Scientist: What surface does the binder cover?

Colleague: A mostly helical patch on a response regulator transcription factor from Oxalobacteraceae, with leucines, alanines and a tyrosine bordered by charged side chains. The structures are models, and the effects on binding are estimates that no experiment has tested.

Scientist: The target sequence is: MKKIRVLITDDHELFRRALRYLLEADPAIDVIGEASSGQEACDMAKERLAQVVCVDWRMAKMDGIETIQRLITVMPQIKIIALSAGFEHGTEAKMLAAGADIYINKEDVSGKLLPAIHAFFPRRKLVDGVAPHSGVADI

The starting minibinder, of 76 residues, is: MSKEELIEKLIKLFDELTKKHPGNPGLRVFLKAMIERIINKGKIPGIDEFYKLLAKEGIGDDVKEFFELLKELAEQ

A model of the two together, with the target as the first chain:
Amino acid sequence: MKKIRVLITDDHELFRRALRYLLEADPAIDVIGEASSGQEACDMAKERLAQVVCVDWRMAKMDGIETIQRLITVMPQIKIIALSAGFEHGTEAKMLAAGADIYINKEDVSGKLLPAIHAFFPRRKLVDGVAPHSGVADI
Amino acid sequence: MSKEELIEKLIKLFDELTKKHPGNPGLRVFLKAMIERIINKGKIPGIDEFYKLLAKEGIGDDVKEFFELLKELAEQ
């Protein structure tokens, strides 16, 4: 069964590891990598065929908005979840305007992140467990 | 202590720790995921490395009892 390929872009080690730990508990998700820069994120997303990227607004050396724009240029079909602590004025609007598909406050990721990822791929959930023999394997 | 009593104590400590550190969403996400994993799978591979990560954040003393309970549950 194909998993949803998720890339994490965040430079806060504790939060990044917490996010990976949360995502890896879901058997439908494959965390394909972690990036700490916009260039690394773009390279990994393309090389590893990321379907979803979680992008933190506040990275020490990289603008999250710039990262979103680069990702869309390289992979126009990629789904982007923008994350922030939620207390910076105007951050949500800026990240959505840059092309993020959804914004989630970091306080809410435990309840909102997994449902948001699954909402991008609603039919994967319905075929989980037993692949339709004729529909998935084109031999 | 019974498995159920240990889990109840873990949840109580989780609530206390997240109230003490309201500006640390990484802590809340991490502790909750560990509780869920120990309940569902009975083990947390790399548990000492996770403790070191939290100690690096300066909250090692705060989470010490939580991790001791996780280890006790993993042994049952």
């Amino acid at each position: 069964m194909k998993k949803i390929r998720v890339l994490i872009t965040d430079d806060h080690e504790l939060f990044r590891r917490a996010l990976r730990y949360l995502l890896e508990a879901d058997p439908a998700i494959d965390v394909i990598g972690e990036a700490s820069s916009g260039q690394e994120a773009c390279d990994m997303a393309k090389e590893r065929l990321a379907q979803v990227v979680c992008v933190d607004w506040r990275m020490a050396k990289m603008d999250g908005i710039e990262t979103i724009q680069r990702l869309i240029t390289v992979m126009p079909q990629i789904k982007i979840i923008a994350l922030s602590a939620g207390f910076e004025h105007g951050t949500e609007a800026k990240m959505l305007a840059a092309g993020a598909d959804i914004y989630i406050n970091k306080e809410d990721v435990s309840g909102k992140l997994l449902p948001a990822i699954h909402a991008f791929f609603p039919r994967r959930k319905l075929v989980d467990g037993v692949a339709p023999h004729s529909g998935v394997a084109d031999i | 202590m019974s498995k159920e009593e240990l889990i109840e104590k873990l949840i109580k400590l989780f609530d206390e720790l997240t109230k003490k550190h309201p500006g640390n969403p990484g802590l809340r996400v991490f502790l909750k995921a560990m509780i869920e994993r120990i309940i569902n799978k009975g083990k947390i591979p790399g548990i000492d490395e996770f403790y070191k990560l939290l100690a690096k954040e300066g909250i090692g003393d705060d989470v010490k009892e939580f991790f001791e309970l996780l280890k006790e549950l993993a042994e049952q």

Each round puts a mutation into the baseline, the best design so far. What does L54V do?

Colleague: Leu54, in binder helix 3, rests against target Leu14. Predicted binding is unchanged, so the baseline stays. Valine only grazes Leu14, and binder Arg37 loses its hydrogen bond to the target's Tyr21 backbone. Binder Glu57 gains one to target His12, perhaps compensating.

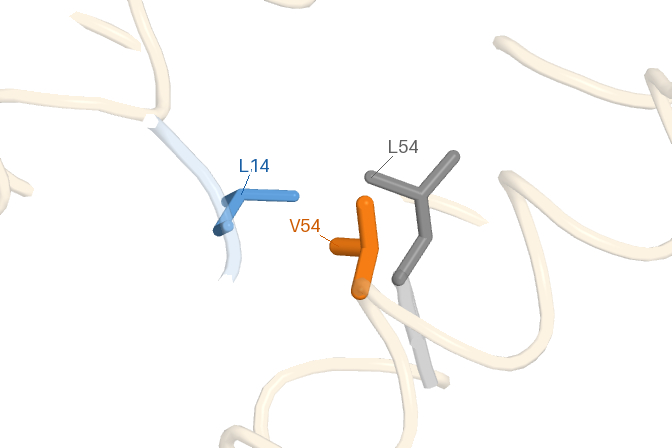
L54V beside target Leu14, with the old side chain gray, the new one orange and target residues blue. These views use one predicted model apiece and draw its polar contacts as dashes; the text counts only contacts that most of the models share.

Scientist: And A33D, in helix 2?

Colleague: Ala33 sits against target Tyr21. The mutant is predicted to bind far more weakly and is discarded. The model cannot place it with confidence, so its contacts are unknown. Burying a charge where a methyl group fitted is probably costly.

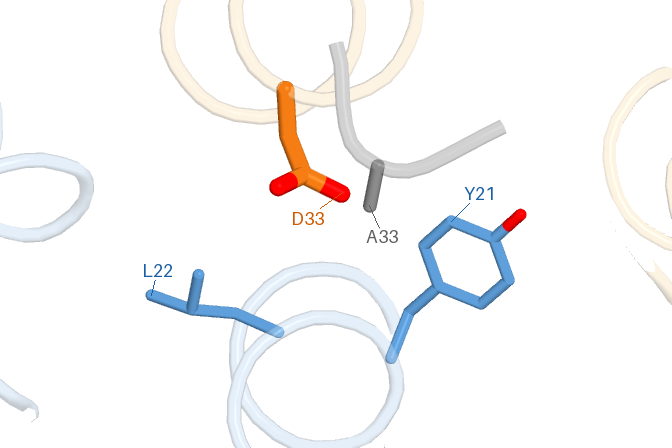
A33D with target Tyr21 and Leu22.

Scientist: What about I44V?

Colleague: Ile44, in a binder loop, also leans on target Tyr21. Predicted affinity is higher, and this becomes the baseline. Valine hardly reaches the tyrosine, while binder Glu49 gains a salt bridge to target Arg17. The smaller side chain may let the binder settle differently.

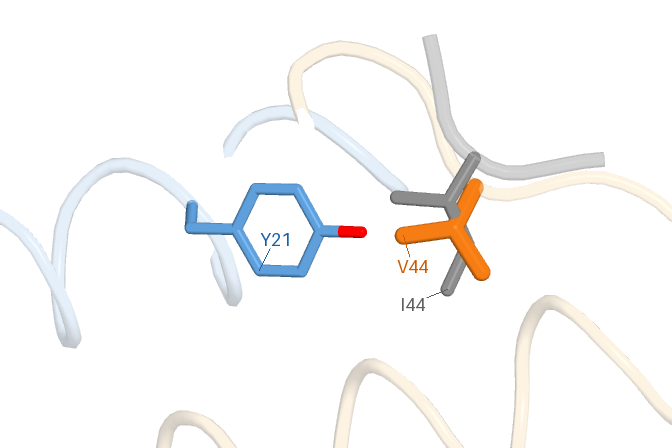
I44V near target Tyr21, with the old binder superimposed on the new pose.

Scientist: How does L27F fare?

Colleague: Leu27, in helix 2, only brushes target Leu14. The mutation is predicted to be deleterious and is dropped. Phenylalanine makes no better contact, and binder Val29 comes off target Leu22, so the extra bulk may disturb how the helix sits.

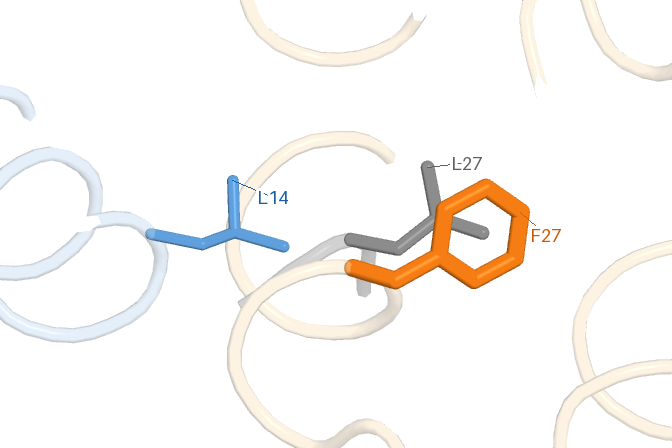
L27F near target Leu14.

Scientist: What happens with E57G?

Colleague: Glu57, in helix 3, lies against target Leu14. Predicted binding is reduced, so glutamate stays. Glycine has no lasting target contact. Binder Arg28 gains a salt bridge to target Glu107, but the Val29 contact with target Leu22 and the Glu49 bridge to target Arg17 disappear. Glycine may also loosen the helix.

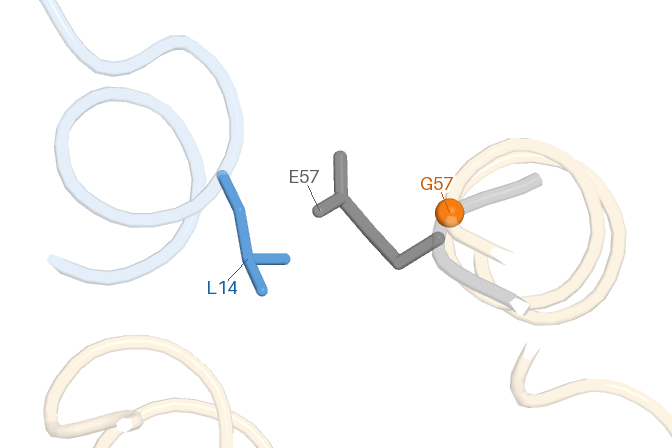
E57G near target Leu14.

Scientist: And P45D, in the loop?

Colleague: Pro45 makes only glancing contact with target Tyr21. The mutant is predicted to bind more tightly and becomes the baseline, keeping Val44. Aspartate's contact is just as faint, so the contacts don't explain the gain.

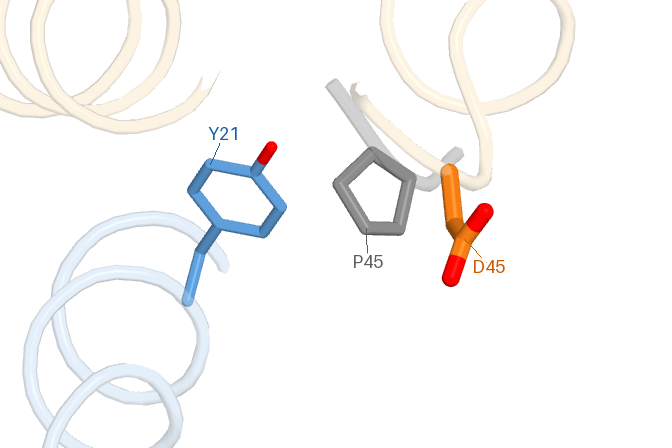
P45D near target Tyr21.

Scientist: What does K56A do?

Colleague: Lys56, in helix 3, forms a salt bridge with target Glu13. Predicted affinity is lower, and lysine is retained. Alanine has no stable hold on the target, and binder Glu49 loses target Arg17, although binder Leu53 gains contact with target Leu14. The charge pairs likely matter more than that added packing.

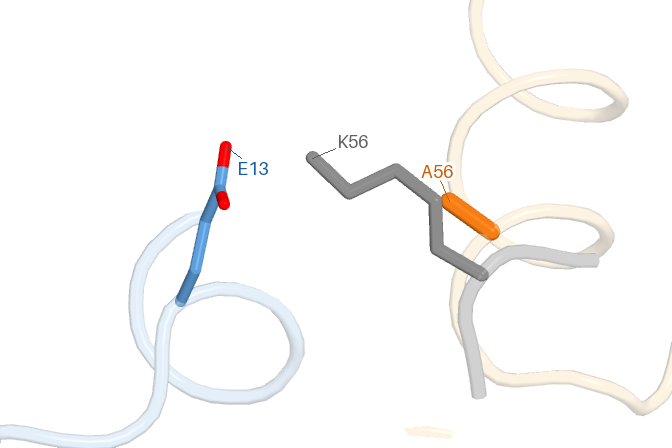
K56A with target Glu13.

Scientist: What about F30M?

Colleague: In the baseline, Phe30 of helix 2 contacts target Leu14, Arg17, Ala18 and Tyr21. Predicted binding is greatly improved, and Met30 joins Val44 and Asp45 in a new baseline. Methionine keeps only Leu14 and Ala18. However, binder Asp45 now makes hydrogen bonds to Tyr21, including a backbone bond, and binder Phe50 meets Arg17. A flexible chain may leave its neighbors room that the rigid ring denied them.

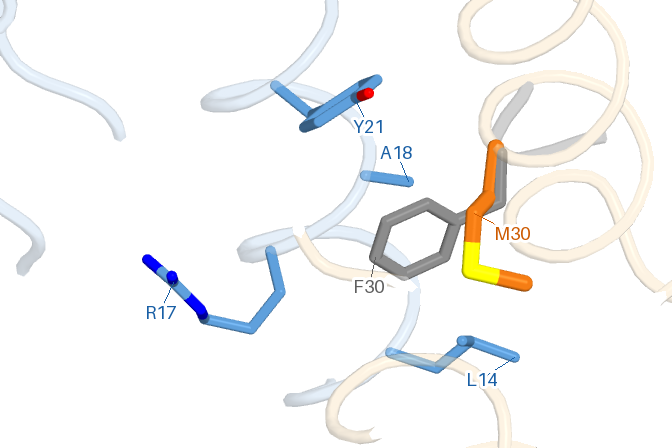
F30M among target Leu14, Arg17, Ala18 and Tyr21.

Scientist: And R28K?

Colleague: Arg28, in helix 2, makes a salt bridge with target Glu107. The swap is predicted to be neutral and is not adopted. Lysine scarcely contacts the glutamate, suggesting that this bridge adds little, or that a nearby positive charge suffices.

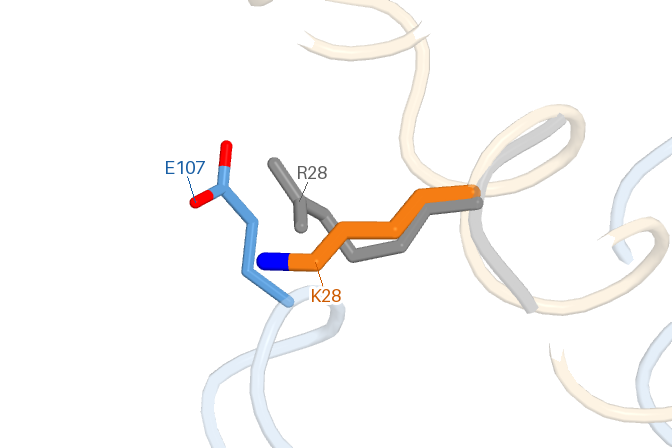
R28K with target Glu107.

Scientist: How does K32A turn out?

Colleague: Lys32, on the same helix, rests on target Ser110. The mutant is inferior by the score, so the baseline holds. Alanine hardly reaches the serine, though binder Arg28 gains packing against target Glu107. Length or positive charge seems useful here.

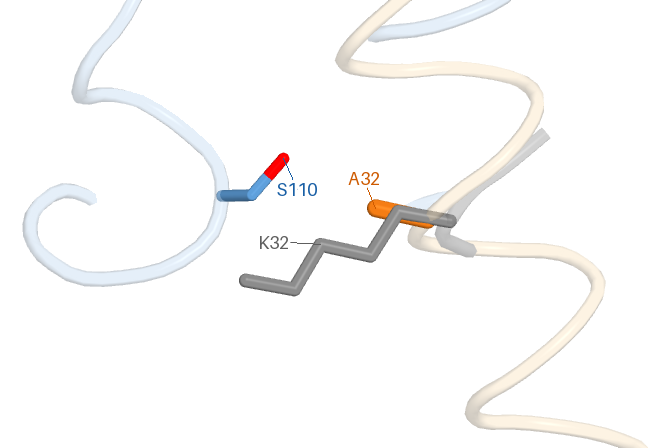
K32A near target Ser110.

Scientist: What does E57R do?

Colleague: Glu57 now hydrogen-bonds to target His12 as well as touching Leu14. With arginine, the binder is predicted to bind more weakly, and glutamate remains. The Leu14 contact survives but the hydrogen bond goes. Taken with glycine, this suggests that the acidic group matters and that packing alone is insufficient.

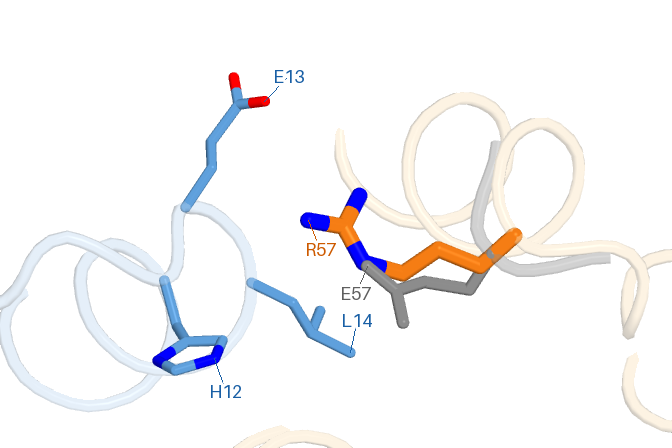
E57R with target His12, Glu13 and Leu14.

Scientist: And N24Y?

Colleague: Asn24, in the loop before helix 2, skims target Leu14. Predicted affinity is lower, so the mutation is set aside. Tyrosine does settle against Leu14, which leaves the loss unexplained by contacts. Asparagine may suit the loop's shape better.

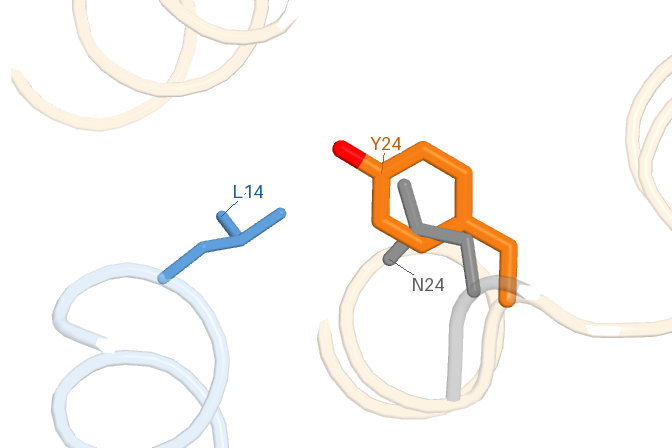
N24Y beside target Leu14.

Scientist: What about K32R?

Colleague: This again replaces the lysine lying on target Ser110. Predicted binding is essentially unchanged, and Lys32 stays. Arginine preserves the contact that alanine nearly lost, so either long, positive side chain appears adequate.

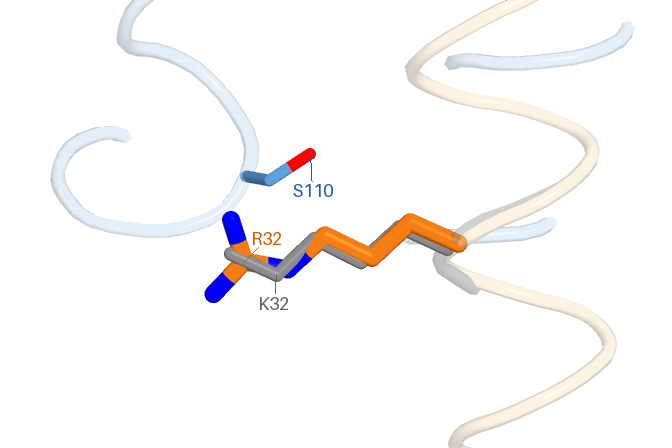
K32R beside target Ser110.

Scientist: What happens with R37W?

Colleague: Arg37, in helix 2, hydrogen-bonds to the backbone of target Tyr21 and lies against Tyr21 and Ala25. The mutation is predicted to be strongly deleterious and is rejected. Tryptophan keeps the packing but lacks that bond, and binder Asp45 also loses a hydrogen bond to Tyr21. Bulk apparently cannot replace arginine's polar tip.

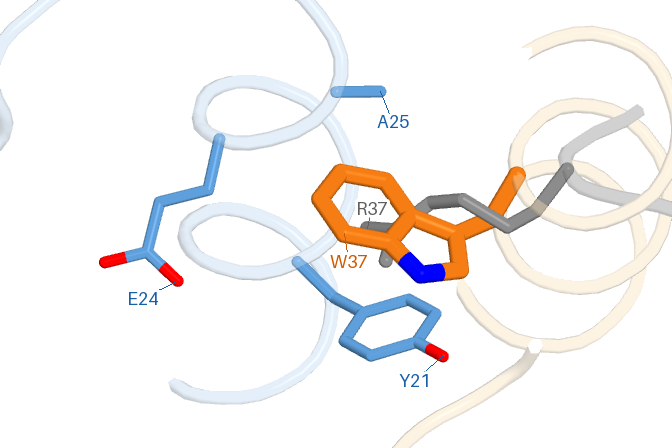
R37W with target Tyr21, Glu24 and Ala25.

Scientist: And D45A?

Colleague: Asp45 holds target Tyr21 through both backbone and side-chain hydrogen bonding. Predicted binding is reduced, so aspartate is kept. Alanine retains only the backbone bond, and binder Lys41 loses its hydrogen bond to the target's Ala25 backbone. The carboxylate probably helps organize this polar network.

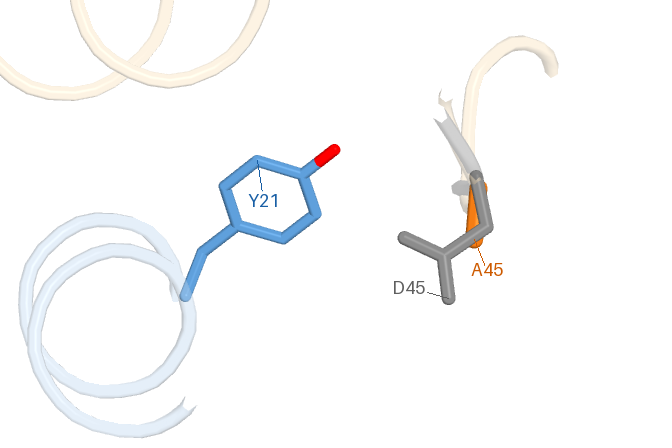
D45A beside target Tyr21.

Scientist: How about R37E?

Colleague: This reverses the charge of the arginine that contacts target Tyr21 and Ala25 and bonds to the tyrosine's backbone. Predicted affinity is much lower, leaving the baseline in place. Glutamate makes a hydrogen bond to Tyr21, but not to its backbone. Binder Val29 loses target Leu22, Lys41 loses its bond to Ala25, and Asp45 loses its backbone bond to Tyr21. As with tryptophan, the likely problem is the missing guanidinium group, which can donate a hydrogen bond to a backbone carbonyl.

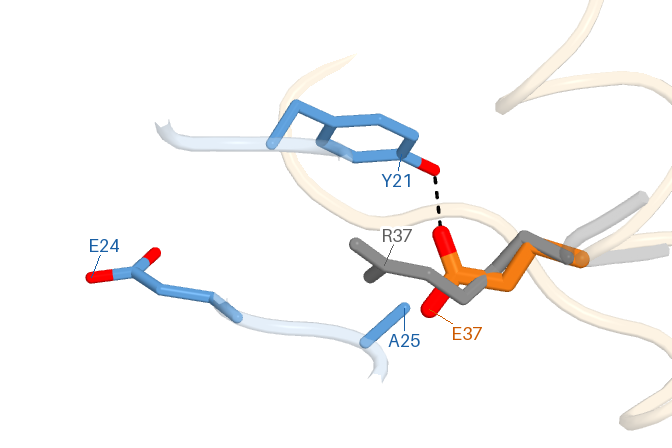
R37E with target Tyr21, Glu24 and Ala25.

Scientist: Which design is best overall?

Colleague: The one carrying I44V, P45D and F30M. It has a confidently modeled interface and is predicted to bind far more tightly than the start.

Its sequence is: MSKEELIEKLIKLFDELTKKHPGNPGLRVMLKAMIERIINKGKVDGIDEFYKLLAKEGIGDDVKEFFELLKELAEQ

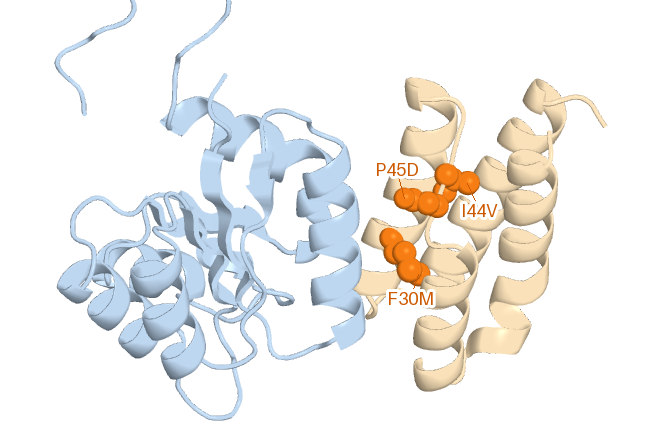
The final complex, with the target pale blue, the binder pale orange and side chains that differ from the start as orange spheres.

Scientist: So what does this target want from a binder?

Colleague: The predictions favor a closely fitted nonpolar center ringed by polar contacts. Binder Val29, Met30, Ala33, Met34 and Phe50 cover target Leu14, Ala18, Tyr21 and Leu22, although 29, 34 and 50 were never varied. Flexible methionine is preferred to phenylalanine at binder position 30, alanine to aspartate at 33, and valine to isoleucine at 44. Arg37 and Asp45 supply hydrogen bonds to target Tyr21.

Along the edges, the models favor binder Lys56 opposite target Glu13, Glu57 beside target His12, and lysine or arginine at 32 against target Ser110. Binder position 28 tolerates lysine, and 54 tolerates valine. The predictions argue most strongly against putting an acid at 33 or replacing Arg37. They also discourage aromatic rings at 24 and 27, stripping back the side chains at 32, 45, 56 and 57, and reversing the charge at 57.